# Side-chain swaps in a minibinder against a Cytophagales T9SS type A sorting domain-containing protein

The target was a T9SS type A sorting domain-containing protein from Cytophagales.

Target sequence: MAGASLRVYPNPTPTGQLLLELSGFCTATQLAVLDGLGRVVATKTLPATTGVVTHSLDLPRVATGVYLLRLTKADGAETRRLVRE

Starting minibinder sequence: SEEEYERQLERAERALAQLINVYKIKNFTAKEAVEMFKGQLEFLARRVSPRVLREVIRRYGEKVIEYLRENYPDFKEYEEELREFIEEILRKYQ

The predicted pose of the binder on its target:
């Protein structure tokens, strides 16, 4: 599917605050954040959009390290790695 | 100092060994597993000396790749990009 894109910034994030820039996500999206042990530490449902949308995401007060951003939607999944400094 | 190098190397080796243990316990997709490995390398690159980074990749890089190849049927789709990523991170942090 050309046209769907996801940007996540800043990465690394020194504060745990992130912006998710979604383009072409035309179905509802389930977002999960996993820590370095594979545990889910945050979830969010993002509504379908027709344009470019920005969502803020705060990682809870969690340790520095690697996190995985998993987005699941009707037509597939997206994955991004995140670093919390 | 040589003592600090050994401490950093031991911690970095533990981080990658722990990653393999997480793979054994959790049900990641091949893409997710690759992204976790890339993330661990980026995290280490910002925390340890370039000498430690090169050595832990030398000792564990192929071990993690071999594990992914043996246990994730779709890993072949991502192996070239992973190896390119490793080359880039070693170039960036020298």
């Amino acid at each position: 599917m050309a046209g769907a894109s996801l940007r996540v910034y800043p990465n690394p994030t020194p504060t745990g605050q992130l912006l998710l820039e979604l383009s072409g996500f035309c179905t509802a999206t389930q977002l999960a954040v996993l820590d370095g042990l594979g545990r889910v530490v945050a979830t969010k449902t993002l509504p379908a959009t027709t344009g470019v949308v920005t969502h803020s995401l705060d990682l809870p007060r969690v340790a520095t390290g690697v996190y995985l951003l998993r987005l699941t939607k009707a037509d597939g999944a997206e994955t991004r790695r995140l670093v919390r400094e | 100092s040589e003592e600090e190098y050994e401490r950093q190397l031991e911690r970095a080796e533990r981080a990658l060994a722990q990653l393999i243990n997480v793979y054994k316990i959790k049900n990641f997709t091949a893409k997710e597993a690759v992204e976790m490995f890339k993330g661990q390398l980026e995290f280490l690159a910002r925390r340890v000396s370039p000498r430690v980074l090169r050595e832990v990749i030398r000792r564990y890089g192929e071990k993690v790749i071999e594990y992914l190849r043996e246990n994730y049927p779709d890993f072949k789709e991502y192996e070239e990009e992973l190896r390119e990523f490793i080359e880039e991170i070693l170039r960036k942090y020298q």

All structures and effects described here came from computation, and none was measured in an experiment.

## Helix 2 and the target's strands

The mutant F43N, in helix 2 of the binder, had lower predicted affinity than the starting design. Phe43 had rested against target Thr64, Gly65 and Val66, whereas Asn43 only grazed Val66. Binder Gln40 also lost its contact with Val66, and binder Arg46 lost both its contact with target Pro12 and its salt bridge to target Glu85. The broad aromatic ring probably seated this end of the helix in a way that a small amide could not.

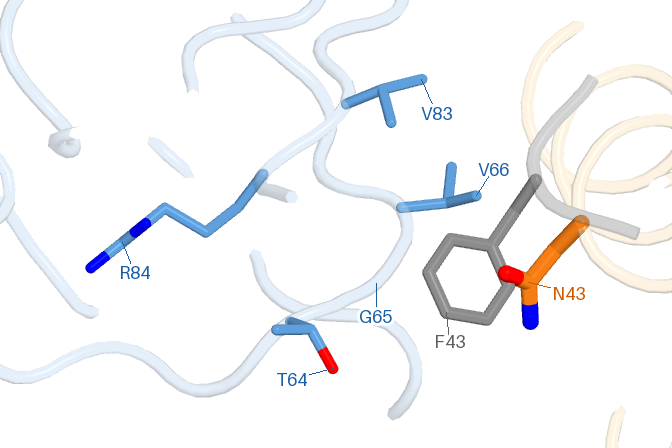
F43N beside target Thr64, Gly65 and Val66, with the old side chain in gray, the new one in orange and target residues in blue. The close-ups each come from a single predicted structure, whose polar contacts are dashed; the text goes by what most predictions agree on, which may be fewer bonds.

K38T was strongly disfavored by the calculation. In the starting design, which was still the current lead, binder Lys38 lay against target Arg81 despite their like charges. Threonine removed that repulsion, yet the mutant could not be placed reliably on the target. Its short, β-branched side chain may have offered too little packing or suited the helix poorly.

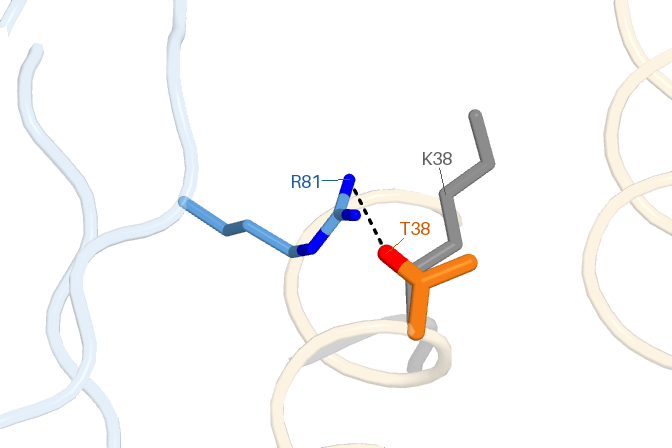
K38T beside target Arg81.

Predicted affinity fell sharply with E32D+Q40D+F85L. Binder Glu32 had formed a salt bridge with target Arg70 and touched Leu68 and Thr79, while Gln40 met target Val66 and Phe85, in helix 4, met target Arg81. No dependable complex emerged, and no single swap could be blamed. All three made a contacting side chain smaller, so lost reach was one possible cause.

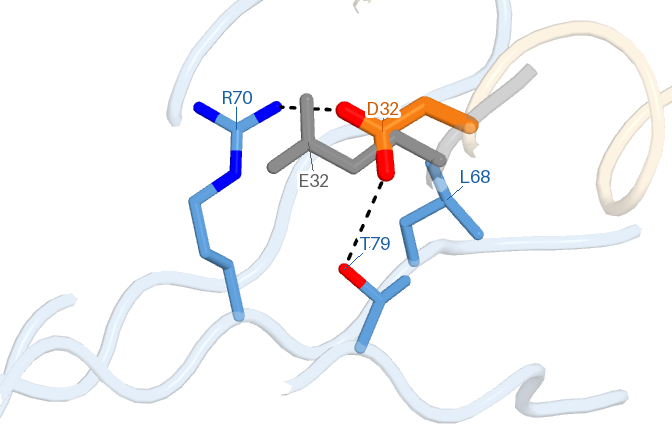
E32D with target Leu68, Arg70 and Thr79.

The mutant Q18E+G39K+E42K was expected to be a much weaker binder. In the current lead, Gln18 of helix 1 touched target Leu37, Gly39 lightly brushed target Val66, Arg81 and Val83, and Glu42 formed a salt bridge with Arg81. The mutant's binding geometry was uncertain. Its two new lysines plausibly brought crowding and positive charge close to Arg81, although the effects of the three swaps were not separated.

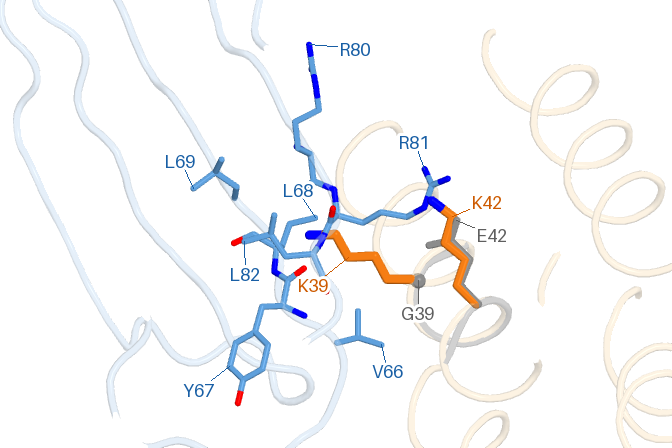
G39K and E42K, laid onto the earlier design's pose, with target residues including Val66, Leu68 and Arg81.

With K38M, the modelled interface improved, and this mutant became the current lead. Met38 kept the packing against target Arg81 that lysine had provided, without the positive charge. Binder Glu35 also gained packing against Arg81 and a hydrogen bond to its backbone. Taken with K38T, this suggested that removing the charge helped when a long, flexible side chain was retained.

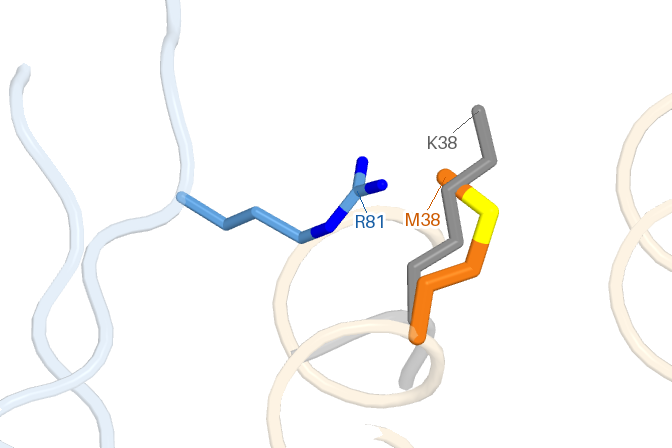
K38M beside target Arg81.

## The binder loop and the adjoining part of helix 2

Predicted affinity increased with K26R+A30V+Q40H, and all three swaps were carried forward. Lys26, in the binder loop, had simply touched target Gly38. Arg26 lay against target Gly38 and Arg39 and hydrogen-bonded to the backbone of Leu37 and Gly38, a role well suited to the multiple donors of a guanidinium group. Binder position 30 made no persistent contact before or after, His40 met target Val66 as glutamine had, and binder Phe28 lost its contact with target Leu68. The new hydrogen bonds offered a plausible explanation, but K26R was never tested alone.

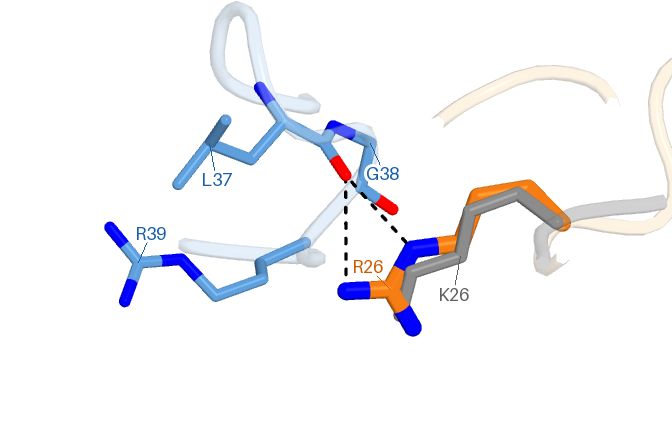
K26R with target Leu37, Gly38 and Arg39.

The calculation strongly disfavored F28H+E32L. Binder Phe28 had covered target Gly38, and Glu32 had paired with target Arg70 while touching Leu68 and Thr79. The swaps made the loop's ring more polar and removed the carboxylate needed for the salt bridge. Either could have mattered, and the mutant gave no reliable bound structure from which to judge.

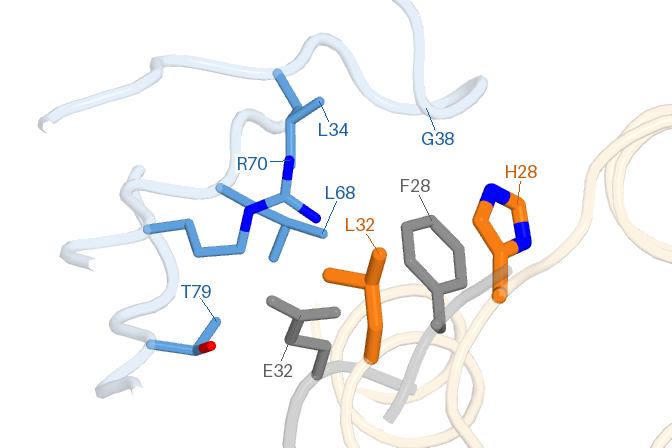
F28H and E32L with target Leu34, Gly38, Leu68, Arg70 and Thr79.

## The surface around target Arg81, and helix 1

M38F+F43W had lower predicted affinity than the current lead. Binder Phe38 still lay against target Arg81, and Trp43 kept the contacts with target Gly65 and Val66 but not the one with Thr64. The added bulk thus reached no new partners. A poorer fit at either position could have accounted for the result.

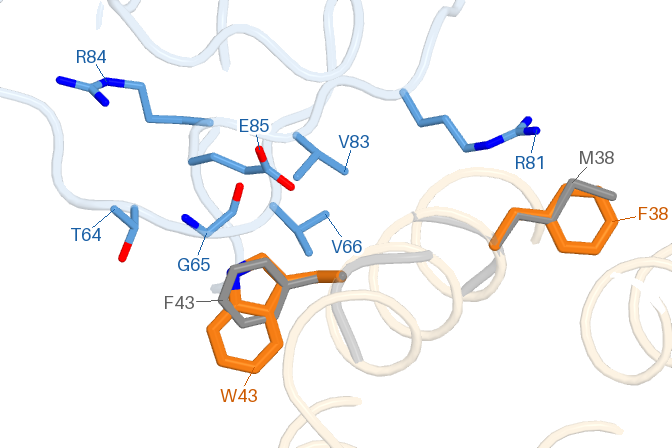
M38F and F43W with target residues including Thr64, Gly65, Val66 and Arg81.

R11L left predicted affinity essentially unchanged, and the current lead stayed in place. Neither arginine nor leucine at this helix 1 position made a lasting contact with the target, consistent with a site outside the interface.

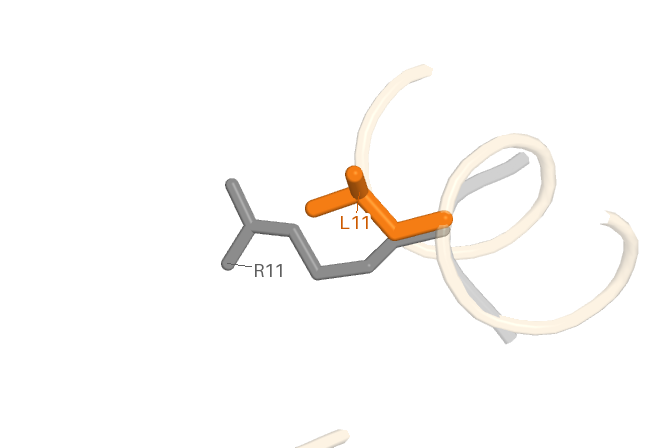
R11L, with no target residue near enough to be drawn.

The modelled interface deteriorated markedly with G39S. Binder Gly39 had only skimmed target Val66, Arg81 and Val83, while serine pressed against Val66. At the same time, binder Glu35 lost its hydrogen bond to the Arg81 backbone and Glu42 lost its packing against that residue. Even a small side chain appeared to hinder the close approach of helix 2 to the target's strands.

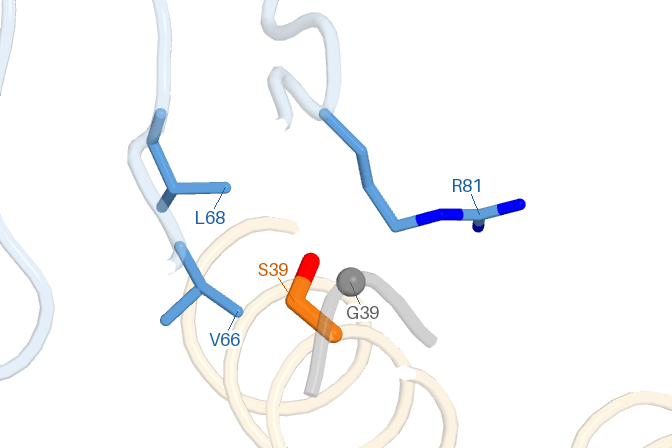
G39S with target Val66, Leu68 and Arg81.

M38T greatly decreased predicted affinity. Binder Thr38 still touched target Arg81 and even added a hydrogen bond to it, so the contacts did not explain the loss. As with K38T, threonine's short reach and low helix propensity were possible causes.

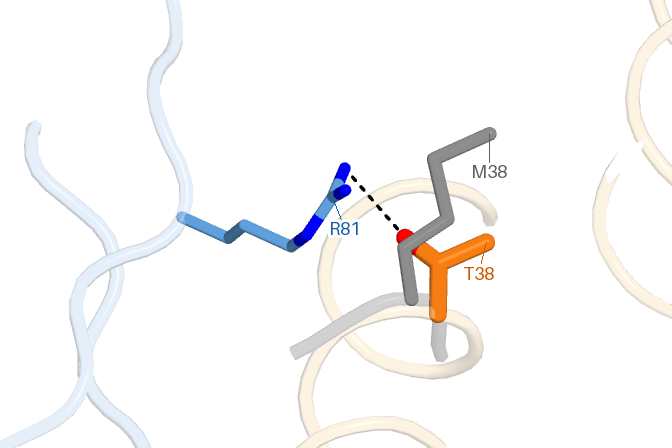
M38T beside target Arg81.

A much weaker binder was expected from M38Y+F85I. Tyr38 lay against target Arg81 and hydrogen-bonded to it, while Ile85 gave up the faint contact that Phe85 had made there. Binder Arg26 also lost its contact with target Arg39. The two swaps could not be judged separately, but an added hydrogen bond from position 38 again proved insufficient.

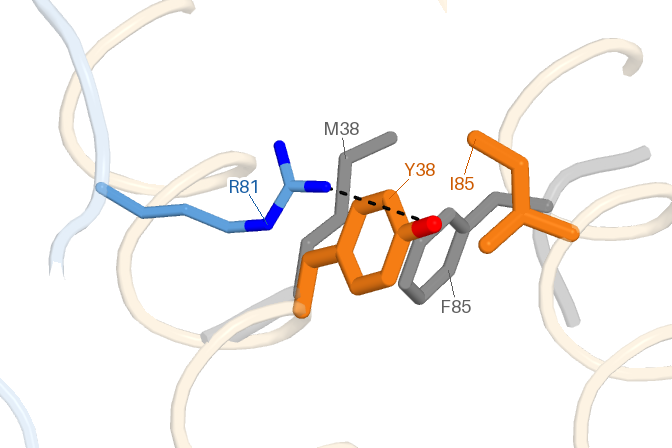
M38Y and F85I with target Arg81.

The calculation neither favored nor disfavored V22T+F85W, which was not retained. Thr22 in helix 1 met target Leu37 just as the similarly shaped valine had. Binder Trp85, like phenylalanine, remained at the fringe of target Arg81, so its larger ring seemed to add little.

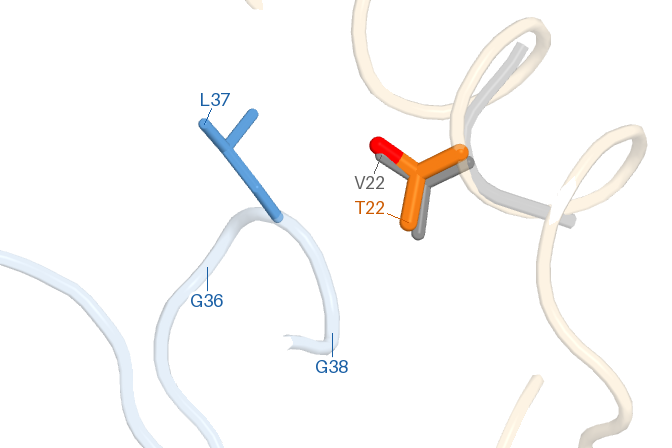
V22T with target Gly36, Leu37 and Gly38.

## The rim and center of the interface

R11L+R46I was favored by the calculation and became the current lead. Arg46 in helix 2 had touched target Pro12 and formed a salt bridge with Glu85, whereas Ile46 simply rested against Glu85. Binder Leu11 again made no persistent contact. Because R11L alone had been neutral in the same background, R46I was the likely source of the gain. The contacts did not show why, although a salt bridge at an exposed rim often contributes little.

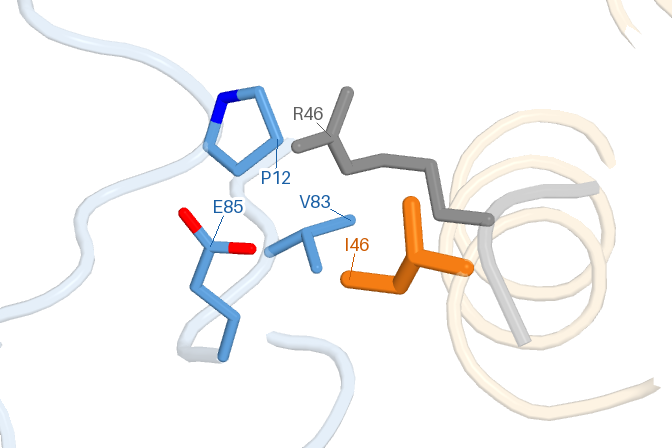
R46I with target Pro12, Val83 and Glu85.

Predicted affinity was far lower for E32V. Binder Val32 touched target Arg70 but could not form the salt bridge, and it no longer reached Leu68 or Thr79. Binder Glu35 gained a contact with target Leu68 while losing its hydrogen bond to the Arg81 backbone, and Phe43 lost a contact with target Val83. This single swap, together with the combinations containing aspartate and leucine, suggested that position 32 needed both the length and the charge of glutamate.

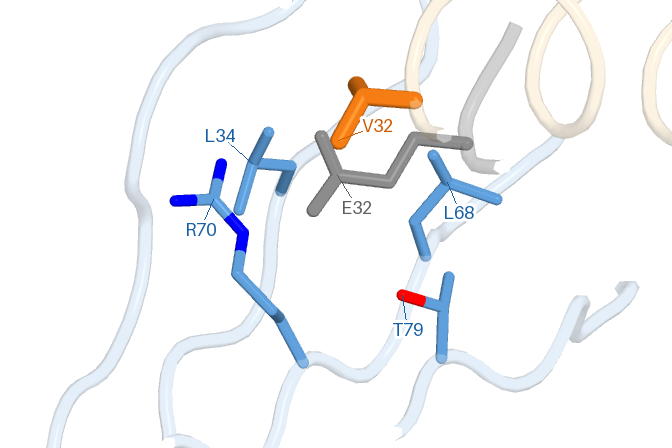
E32V with target Leu34, Leu68, Arg70 and Thr79.

V22T on its own was expected to bind about as well as the current lead and was not carried forward. Threonine preserved the contact with target Leu37. Binder Arg26 came near the like-charged target Arg39, with no evident net cost. Shape appeared to matter more at position 22 than a fully nonpolar side chain.

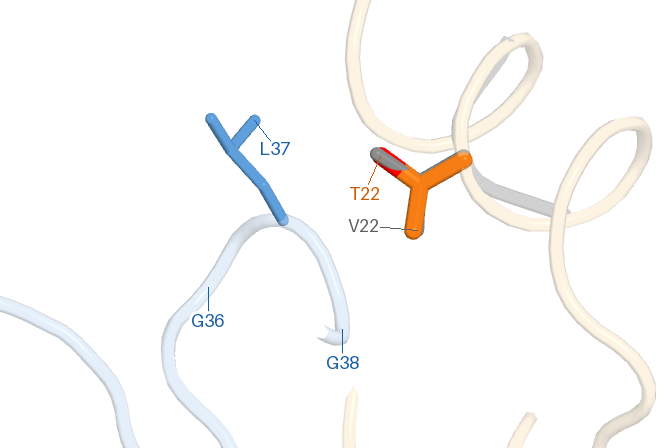
V22T beside target Gly36, Leu37 and Gly38.

G39S, now made in the lead carrying Leu11 and Ile46, was strongly disfavored by the calculation. This time serine replaced glycine's glancing contacts with packing against target Arg81 and a hydrogen bond to the backbone of target Leu82, while binder Arg26 lost touch with target Arg39. Serine had thus fared badly with two different sets of contacts, supporting the inference that the site had little room for a side chain.

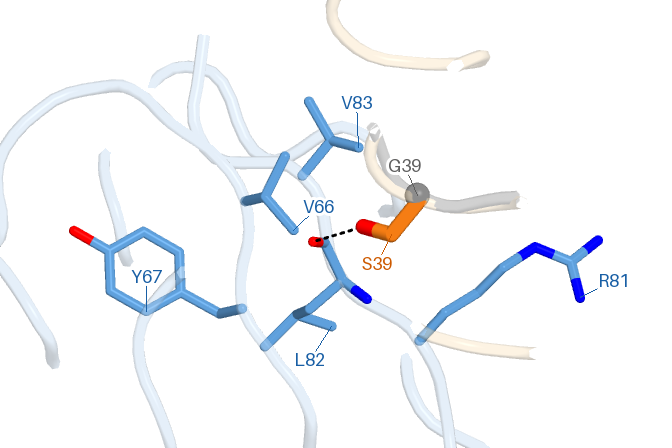
G39S with target residues including Val66, Arg81 and Leu82.

With I46L, predicted affinity hardly changed, and isoleucine was kept. Binder Leu46 lay against target Pro12, whereas Ile46 had met Glu85. Either aliphatic side chain seemed acceptable, with no clear preference between the two contacts.

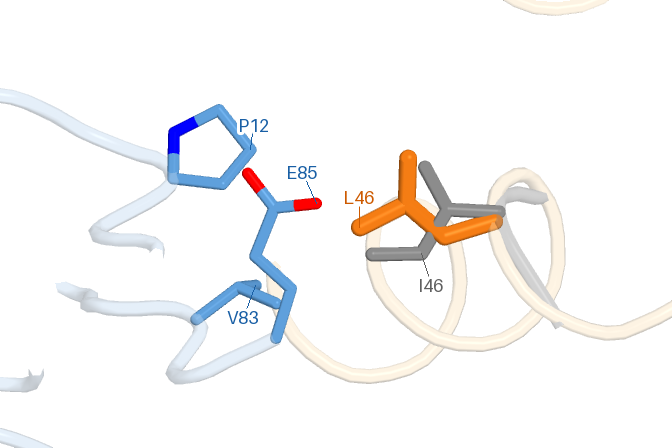
I46L with target Pro12, Val83 and Glu85.

## The interface as a whole

The best design carried R11L+K26R+A30V+K38M+Q40H+R46I. Its predicted affinity was much higher than that of the starting design, and its interface was modelled with confidence.

Final minibinder sequence: SEEEYERQLELAERALAQLINVYKIRNFTVKEAVEMFMGHLEFLAIRVSPRVLREVIRRYGEKVIEYLRENYPDFKEYEEELREFIEEILRKYQ

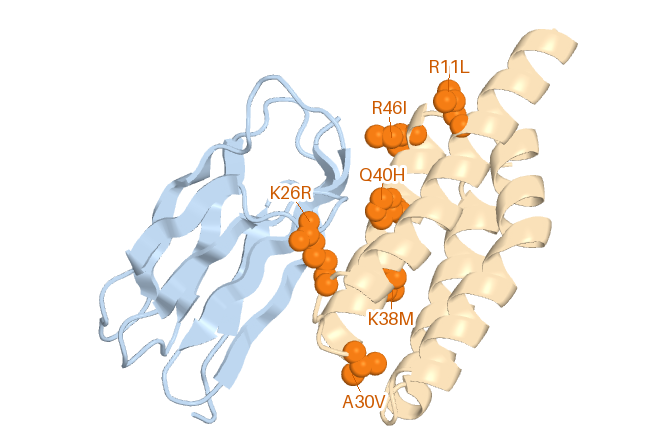
The whole final complex, with the target in pale blue, the binder in pale orange and side chains that differ from the start as orange spheres.

The predictions favored a binder whose helix 2 lay close against the target's strands and met their arginines with glutamates: Glu32 for target Arg70, and Glu35 and Glu42 for target Arg81. Of these, only Glu32 was swapped alone. They also favored a long, flexible, uncharged methionine at binder position 38, glycine at 39, phenylalanine at 43 over target Thr64 to Val66, and isoleucine or leucine at 46. At the target's Leu37 to Arg39 loop, the favored design used packing from Gln18, Val22 and Phe28 and backbone hydrogen bonds from Arg26, whose individual benefit remained unproven. Binder positions 11, 22 and 85 tolerated leucine, threonine and tryptophan, respectively.

The predictions argued against positive charge beside target Arg81, threonine at binder position 38, even a small side chain at 39, a small polar residue at 43 and the loss of glutamate at 32. Larger rings and extra hydrogen bonds at the center of helix 2 brought no predicted gain in the mutants tried, and a close fit appeared to count for more.